# Fitting a minibinder around a thioredoxin's tyrosine

A tyrosine sits just after a cysteine and a proline on our target, a thioredoxin family protein from Cytophagales. It offers a binder both an aromatic ring and a hydrogen-bonding hydroxyl, while nearby loops add hydrophobic side chains, charges and exposed backbone.

The target sequence: MKKWIIVVLTGMSISGWAQTVQDFTLTNVVDGSKVSLSGFTNCKGIAIIFTSNECPYDVQYRDRIKMLNDQYTGTIQFLLINSHQETRENEKAMIQKHRSWNLAIPYLSDKDQVAMECLGARKSPEAFLLKKNGKEHIIVYQGAIDDNPLIKTDVNNAFLKIAIDQMLASKKVEISENRAAGCTIRKKQK

The starting design, a 65-residue minibinder: QKEEPSKEDRKVMIRLLKKARELMEKEDEEPSEELEEYMKILMPFLKYYGREFPGFEELLKKFRQ

That tyrosine is the target's Tyr57. At the start, the binder's first helix meets it and a hydrophobic patch formed by Leu150 and Ile151. The second helix covers target Pro56, and the binder's N-terminal loop reaches toward target Thr184 and Arg186.

Every structure and binding change here is computed, with nothing measured in a lab. A script picks the mutations and applies them to the current lead, the best design so far. They come in pairs, which makes it hard to credit or blame either one.

## The helices against Pro56, Tyr57 and Leu150

The first mutant combines E3T and Y48F. In the binder's loop, Glu3 forms a salt bridge with target Lys123 and hydrogen bonds with Thr184, while Tyr48 in the second helix rests against target Glu54, Cys55, Pro56 and Cys183. With this pair, the binder ends up binding worse in the prediction.

The pose shifts. Phe48 keeps the old ring's partners and adds target Arg88, but Thr3 only grazes that arginine. Losing the glutamate's polar contacts is a plausible cost.

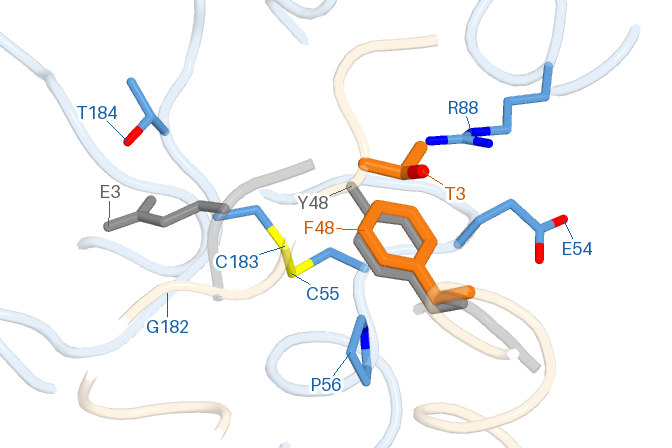
Y48F and E3T, with old side chains gray, new ones orange, and target residues such as Pro56, Arg88 and Thr184 blue. Throughout, dashed lines are the polar contacts of just the one model drawn; only those that persist from model to model count as bonds in the text.

D9P and V12F alter the first helix, where Asp9 hydrogen-bonds to target Tyr57 and touches Leu150, and Val12 lies against target Leu150 and Ile151. This mutant is predicted to bind the target more loosely. No reliable pose emerges, though proline may disturb the helix and phenylalanine may be too bulky.

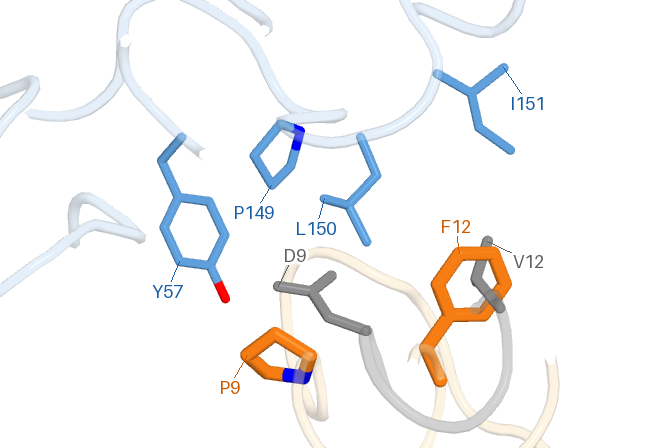
D9P and V12F beside target Tyr57, Pro149, Leu150 and Ile151.

P5R replaces a loop proline that brushes target Tyr57, and Y48V replaces the ring lying over target Cys55 and Pro56. Modelled binding suffers badly, and the binder cannot be placed with confidence. A short, branched valine probably cannot cover the surface that a ring does, although the new arginine could also contribute.

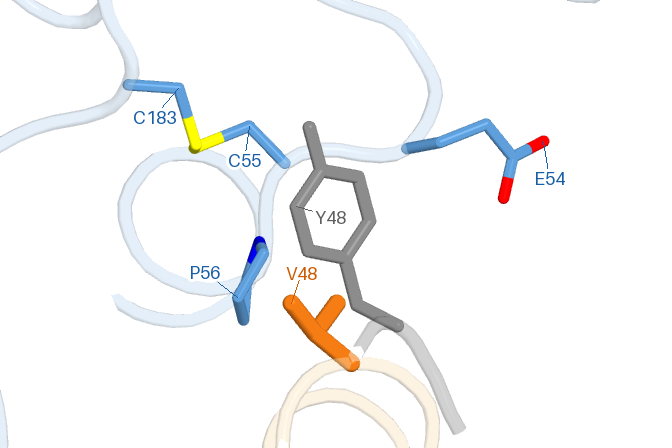
Y48V laid onto the earlier pose, near target Glu54, Cys55, Pro56 and Cys183.

I41V and F45Y both fall in the second helix. The binder's Ile41 touches target Leu150 and makes a backbone hydrogen bond to Gln60, while Phe45 nestles among target Pro56, Tyr57, Gln60 and Leu150. Predicted affinity declines steeply. The new contacts are uncertain, but valine shortens a hydrophobic side chain, and tyrosine may bury a hydroxyl without a partner.

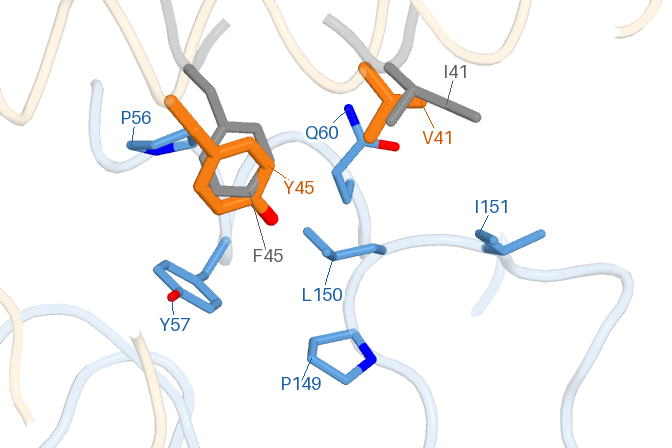
F45Y and I41V among target Pro56, Tyr57, Gln60 and Leu150.

V12M and F45I change a residue on each helix, both of which contact target Leu150. Against the current lead, computed binding is weaker. There is no dependable structure to inspect, but isoleucine lacks phenylalanine's flat face, and methionine may need more room than valine.

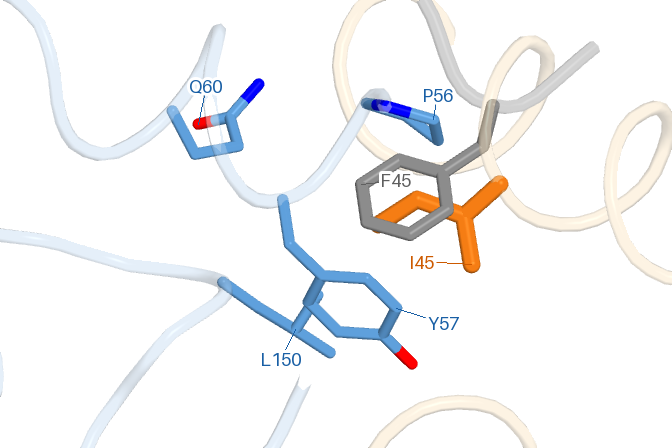
F45I with target Pro56, Tyr57, Gln60 and Leu150.

D9V makes the binder's hydrogen-bonding partner for target Tyr57 hydrophobic, while I41N makes a contact with target Leu150 polar. This mutant is expected to bind less avidly than the current lead, which is still the starting design. Its placement is unresolved, though asparagine would be a poor chemical match for a leucine patch.

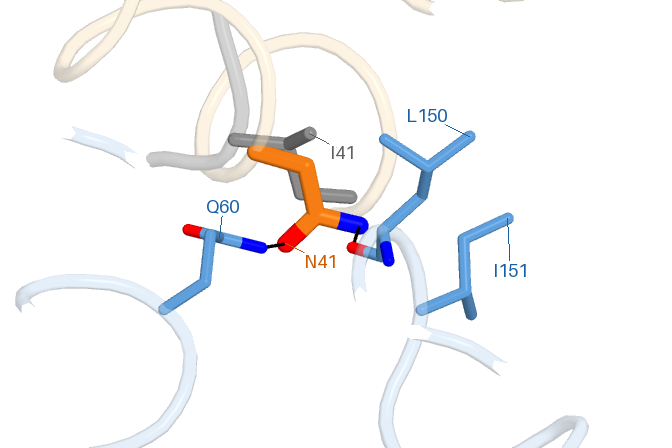
I41N near target Gln60, Leu150 and Ile151.

## The N-terminal loop and the neighboring helix contacts

Q1D changes the binder's first residue, which has a backbone hydrogen bond to target Arg186. Alongside it, D9G removes the side chain that meets target Tyr57 and Leu150. The binder ends up with better predicted binding, and both mutations are carried into a new lead.

Asp1 forms a salt bridge with target Arg186 and a backbone hydrogen bond to Arg88, and Gly9 bonds to target Tyr57 through its backbone. The pose shifts, taking the binder's Glu3 from target Lys123 and Thr184 over to His84 and Glu86. The added charge probably suits the arginines, and glycine may allow an approach that proline and valine do not.

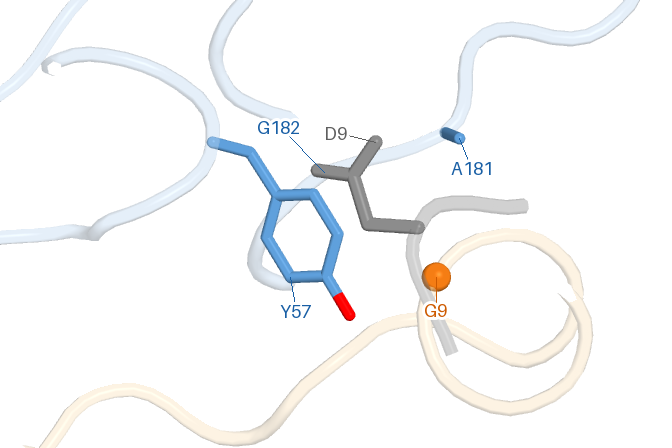
D9G, with the old binder laid onto the new pose, near target Tyr57, Ala181 and Gly182.

D1S and P5D move a negative charge along the loop, from Asp1 between the target arginines to Pro5, which skims target Tyr57 and the stretch from Gly182 to Thr184. The modelled binder holds the target more loosely.

In a shifted pose, Asp5 hydrogen-bonds to target Thr184, but Ser1 has no lasting contact and Glu3 leaves target His84 and Glu86. The new bonds apparently fail to repay those losses.

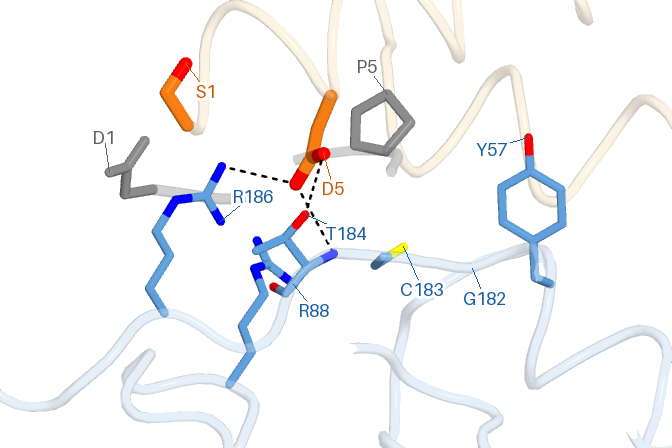
P5D and D1S with target Tyr57, Arg88, Thr184 and Arg186.

K2W replaces a loop lysine in light contact with target Glu86, Arg88 and Arg186. Y38F takes the hydroxyl off a second-helix tyrosine that leans on target Ile151. Predicted binding suffers. Trp2 merely brushes target Arg186 and Phe38 has no consistent partner, so the mutant seems to give up helix packing for little return.

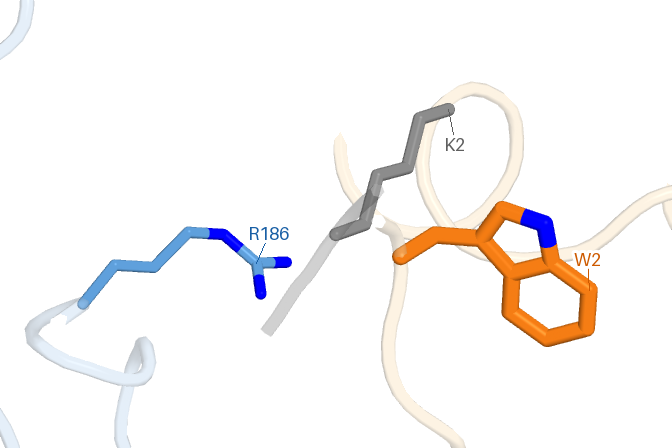
K2W beside target Arg186, with the old binder laid onto the new pose.

S6Q and Y38E come next. The binder's Ser6 sits against target Lys123 and hydrogen-bonds to the backbone of Gly182 through both its own backbone and its hydroxyl; Tyr38 supplies the contact with target Ile151. Computed affinity declines sharply, leaving no trustworthy pose. Glutamine may be too long for serine's close fit, and glutamate is an unlikely partner for isoleucine.

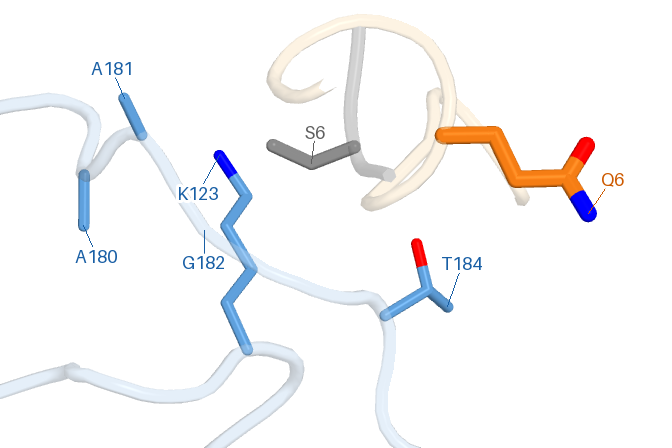
S6Q laid onto the earlier pose, near target Lys123, Ala181 and Gly182.

P5S swaps the lightly engaged loop proline, and V12L enlarges a valine that now touches target Tyr57, Pro149 and Leu150. Compared with the current lead, predicted binding is weaker.

Ser5 gains a hydrogen bond to target Tyr57, but Leu12 retains only Pro149. Together with the phenylalanine and methionine mutants, this suggests that binder position 12 prefers a compact side chain.

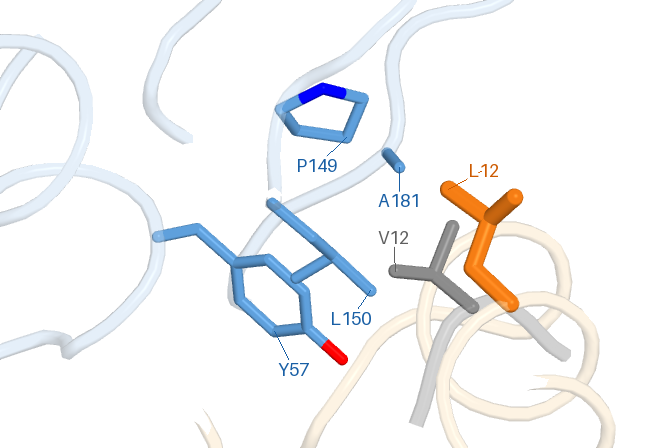
V12L among target Tyr57, Pro149, Leu150 and Ala181.

K2E reverses a charge at the edge of target Glu86, Arg88 and Arg186, while F45I replaces the ring against target Pro56, Tyr57 and Gln60. The mutant is expected to bind less avidly than the current lead.

Glu2 makes a backbone hydrogen bond to target Arg186. Ile45 touches target Pro56 and Leu150 but misses Tyr57 and Gln60, suggesting that the ring spans this surface better.

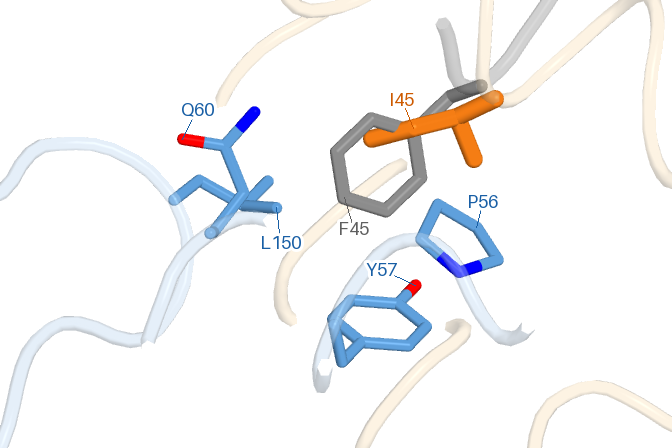
F45I beside target Pro56, Tyr57, Gln60 and Leu150.

P5W puts a large ring where proline skims target Tyr57. E8D shortens a first-helix glutamate that forms a salt bridge with target Lys123 and lies along Arg179 and Ala181. Here the binder ends up binding far worse in the model. Its pose is uncertain, but tryptophan could crowd the loop, and aspartate may fall short of the positive charges.

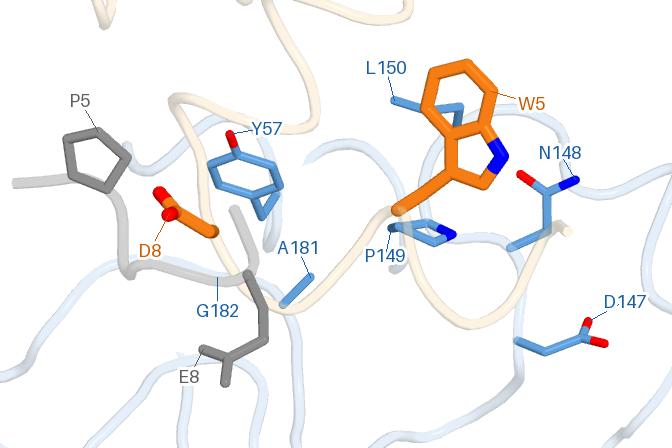
P5W and E8D laid onto the earlier pose, near target Tyr57, Pro149 and Ala181.

K2E returns, again replacing the lysine near the target arginines, now with E4Y. The binder's Glu4 pairs backbone to backbone with target Thr184. This mutant is predicted to bind much more loosely, and no clear pose results. Tyrosine could in principle make the same backbone bond, so that contact does not explain the drop.

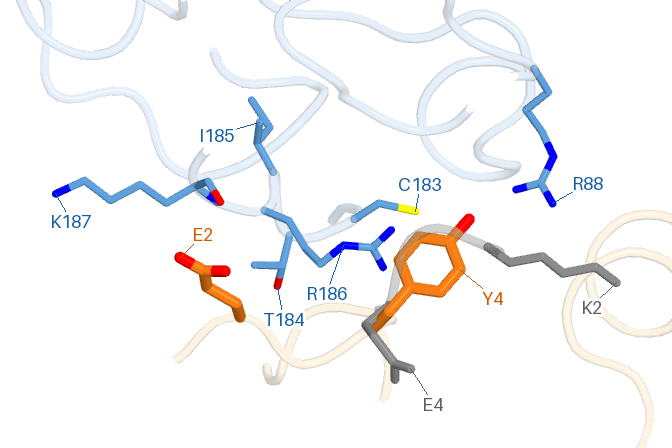
K2E and E4Y laid onto the earlier pose, near target Arg88, Thr184 and Arg186.

S6L removes the hydroxyl that bonds to target Gly182, and I41V trims a side chain resting on target Leu150 and Ile151. Computed binding suffers heavily, with no convincing placement. Both mutations are suspects: leucine's side chain cannot hydrogen-bond, and valine offers the patch less surface.

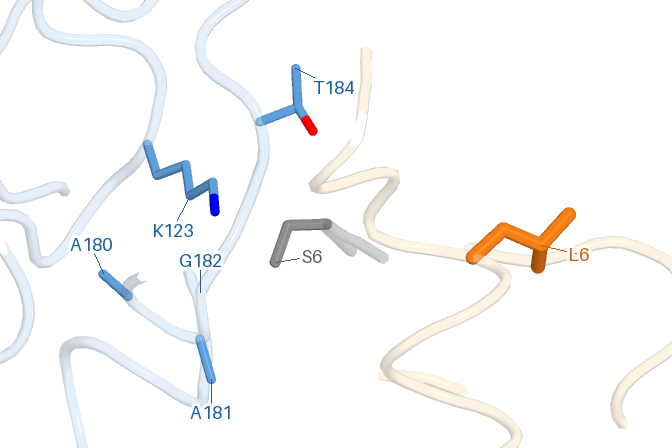
S6L laid onto the earlier pose, beside target Lys123, Gly182 and Thr184.

D1Q restores the original glutamine in place of the aspartate paired with target Arg186, while S6Y replaces the serine at target Gly182. Predicted affinity declines a long way, and the new contacts cannot be read reliably. Tyrosine holds its hydroxyl far from the backbone, so, like glutamine and leucine, it may be too large for serine's place.

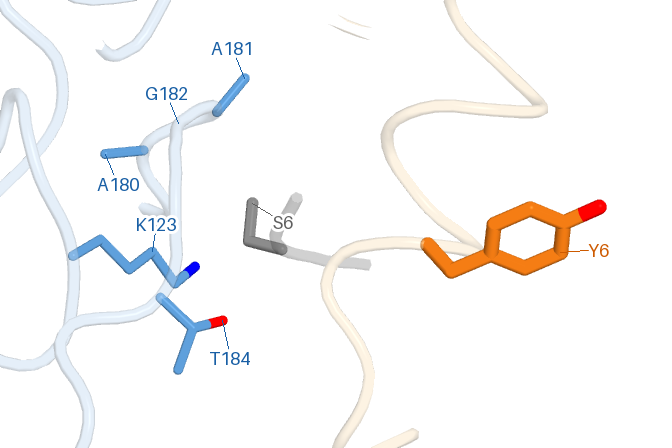
S6Y laid onto the earlier pose, beside target Lys123, Ala181 and Gly182.

## The rim around Pro56 and Tyr57

E36K and P44I alter the second helix, where Glu36 has no regular target partner and Pro44 just reaches target Pro56. Against the current lead, modelled binding is stronger, and both mutations are kept.

Lys36 stays off the interface, Ile44 only grazes target Pro56 and Gln60, and the binder's Glu3 picks up target Cys55. These contacts explain little. Replacing a proline within a helix may steady it.

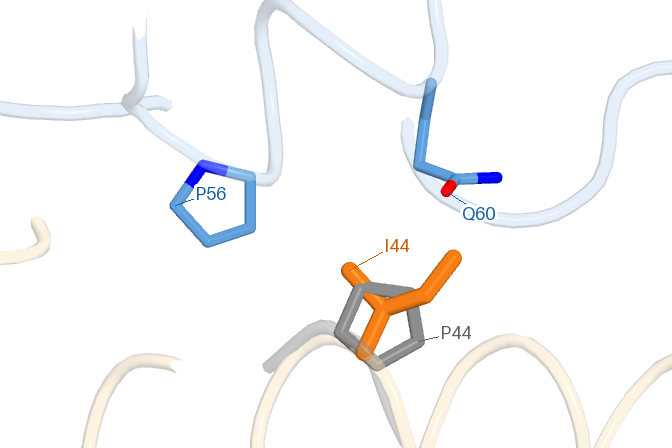
P44I near target Pro56 and Gln60.

M13I changes a first-helix methionine lying on target Leu150, and Y49F removes the hydroxyl from a second-helix ring on target Pro56. This mutant is expected to bind more avidly than the current lead, and takes its place.

Both residues keep their partners and gain target Tyr57, with Phe49 also reaching Cys183. Nearby, the binder's Phe45 adds packing against target Gln60, as does Tyr48 against target Cys55. The helices seem to close more snugly around this largely hydrophobic surface.

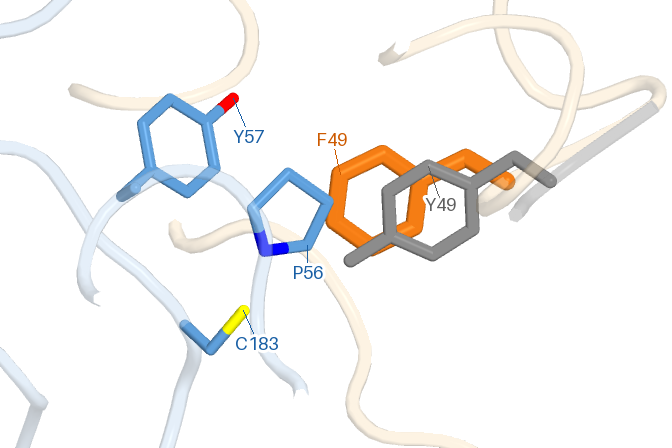
Y49F with target Pro56, Tyr57 and Cys183.

## The whole interface

The best design overall carries Q1D, D9G, M13I, E36K, P44I and Y49F. It is predicted to bind far better than the start, with a confidently modelled interface.

Its sequence: DKEEPSKEGRKVIIRLLKKARELMEKEDEEPSEELKEYMKILMIFLKYFGREFPGFEELLKKFRQ

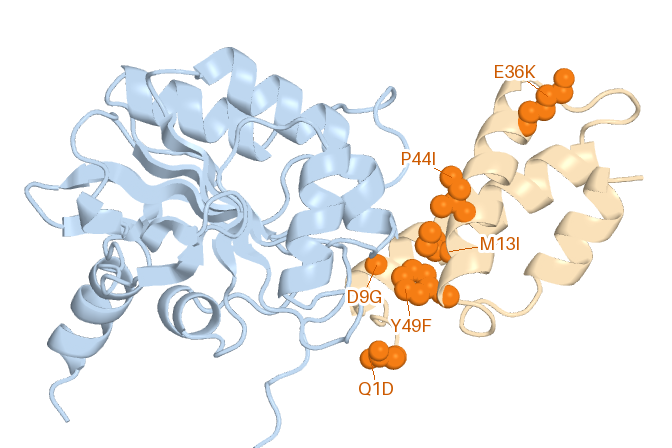
The final complex, with the target pale blue, the binder pale orange, and side chains that differ from the start as orange spheres.

The predictions favor a binder whose loop follows the target's backbone, with Glu4 bonded to target Thr184 and a small, polar Ser6 bonded to target Gly182. Acidic side chains suit the flanking charges: in the final model, Glu4 pairs with target Arg186 and Glu8 with target Arg179, while Asp1 holds target Arg88 through a backbone bond.

On the helices, they favor glycine at position 9 beside target Tyr57, and aromatic rings around target Pro56, with phenylalanine at 45 and 49 and tyrosine at 48. The target's Leu150 and Ile151 take hydrophobic cover from the binder's Val12, Ile13, Leu16, Tyr38 and Ile41.

With the caution that no mutation is tested alone, the predictions argue against enlarging binder residues 6 or 12, replacing Pro5, shortening Glu8, making Ile41 smaller or polar, and trading the rings at 45 and 48 for branched side chains.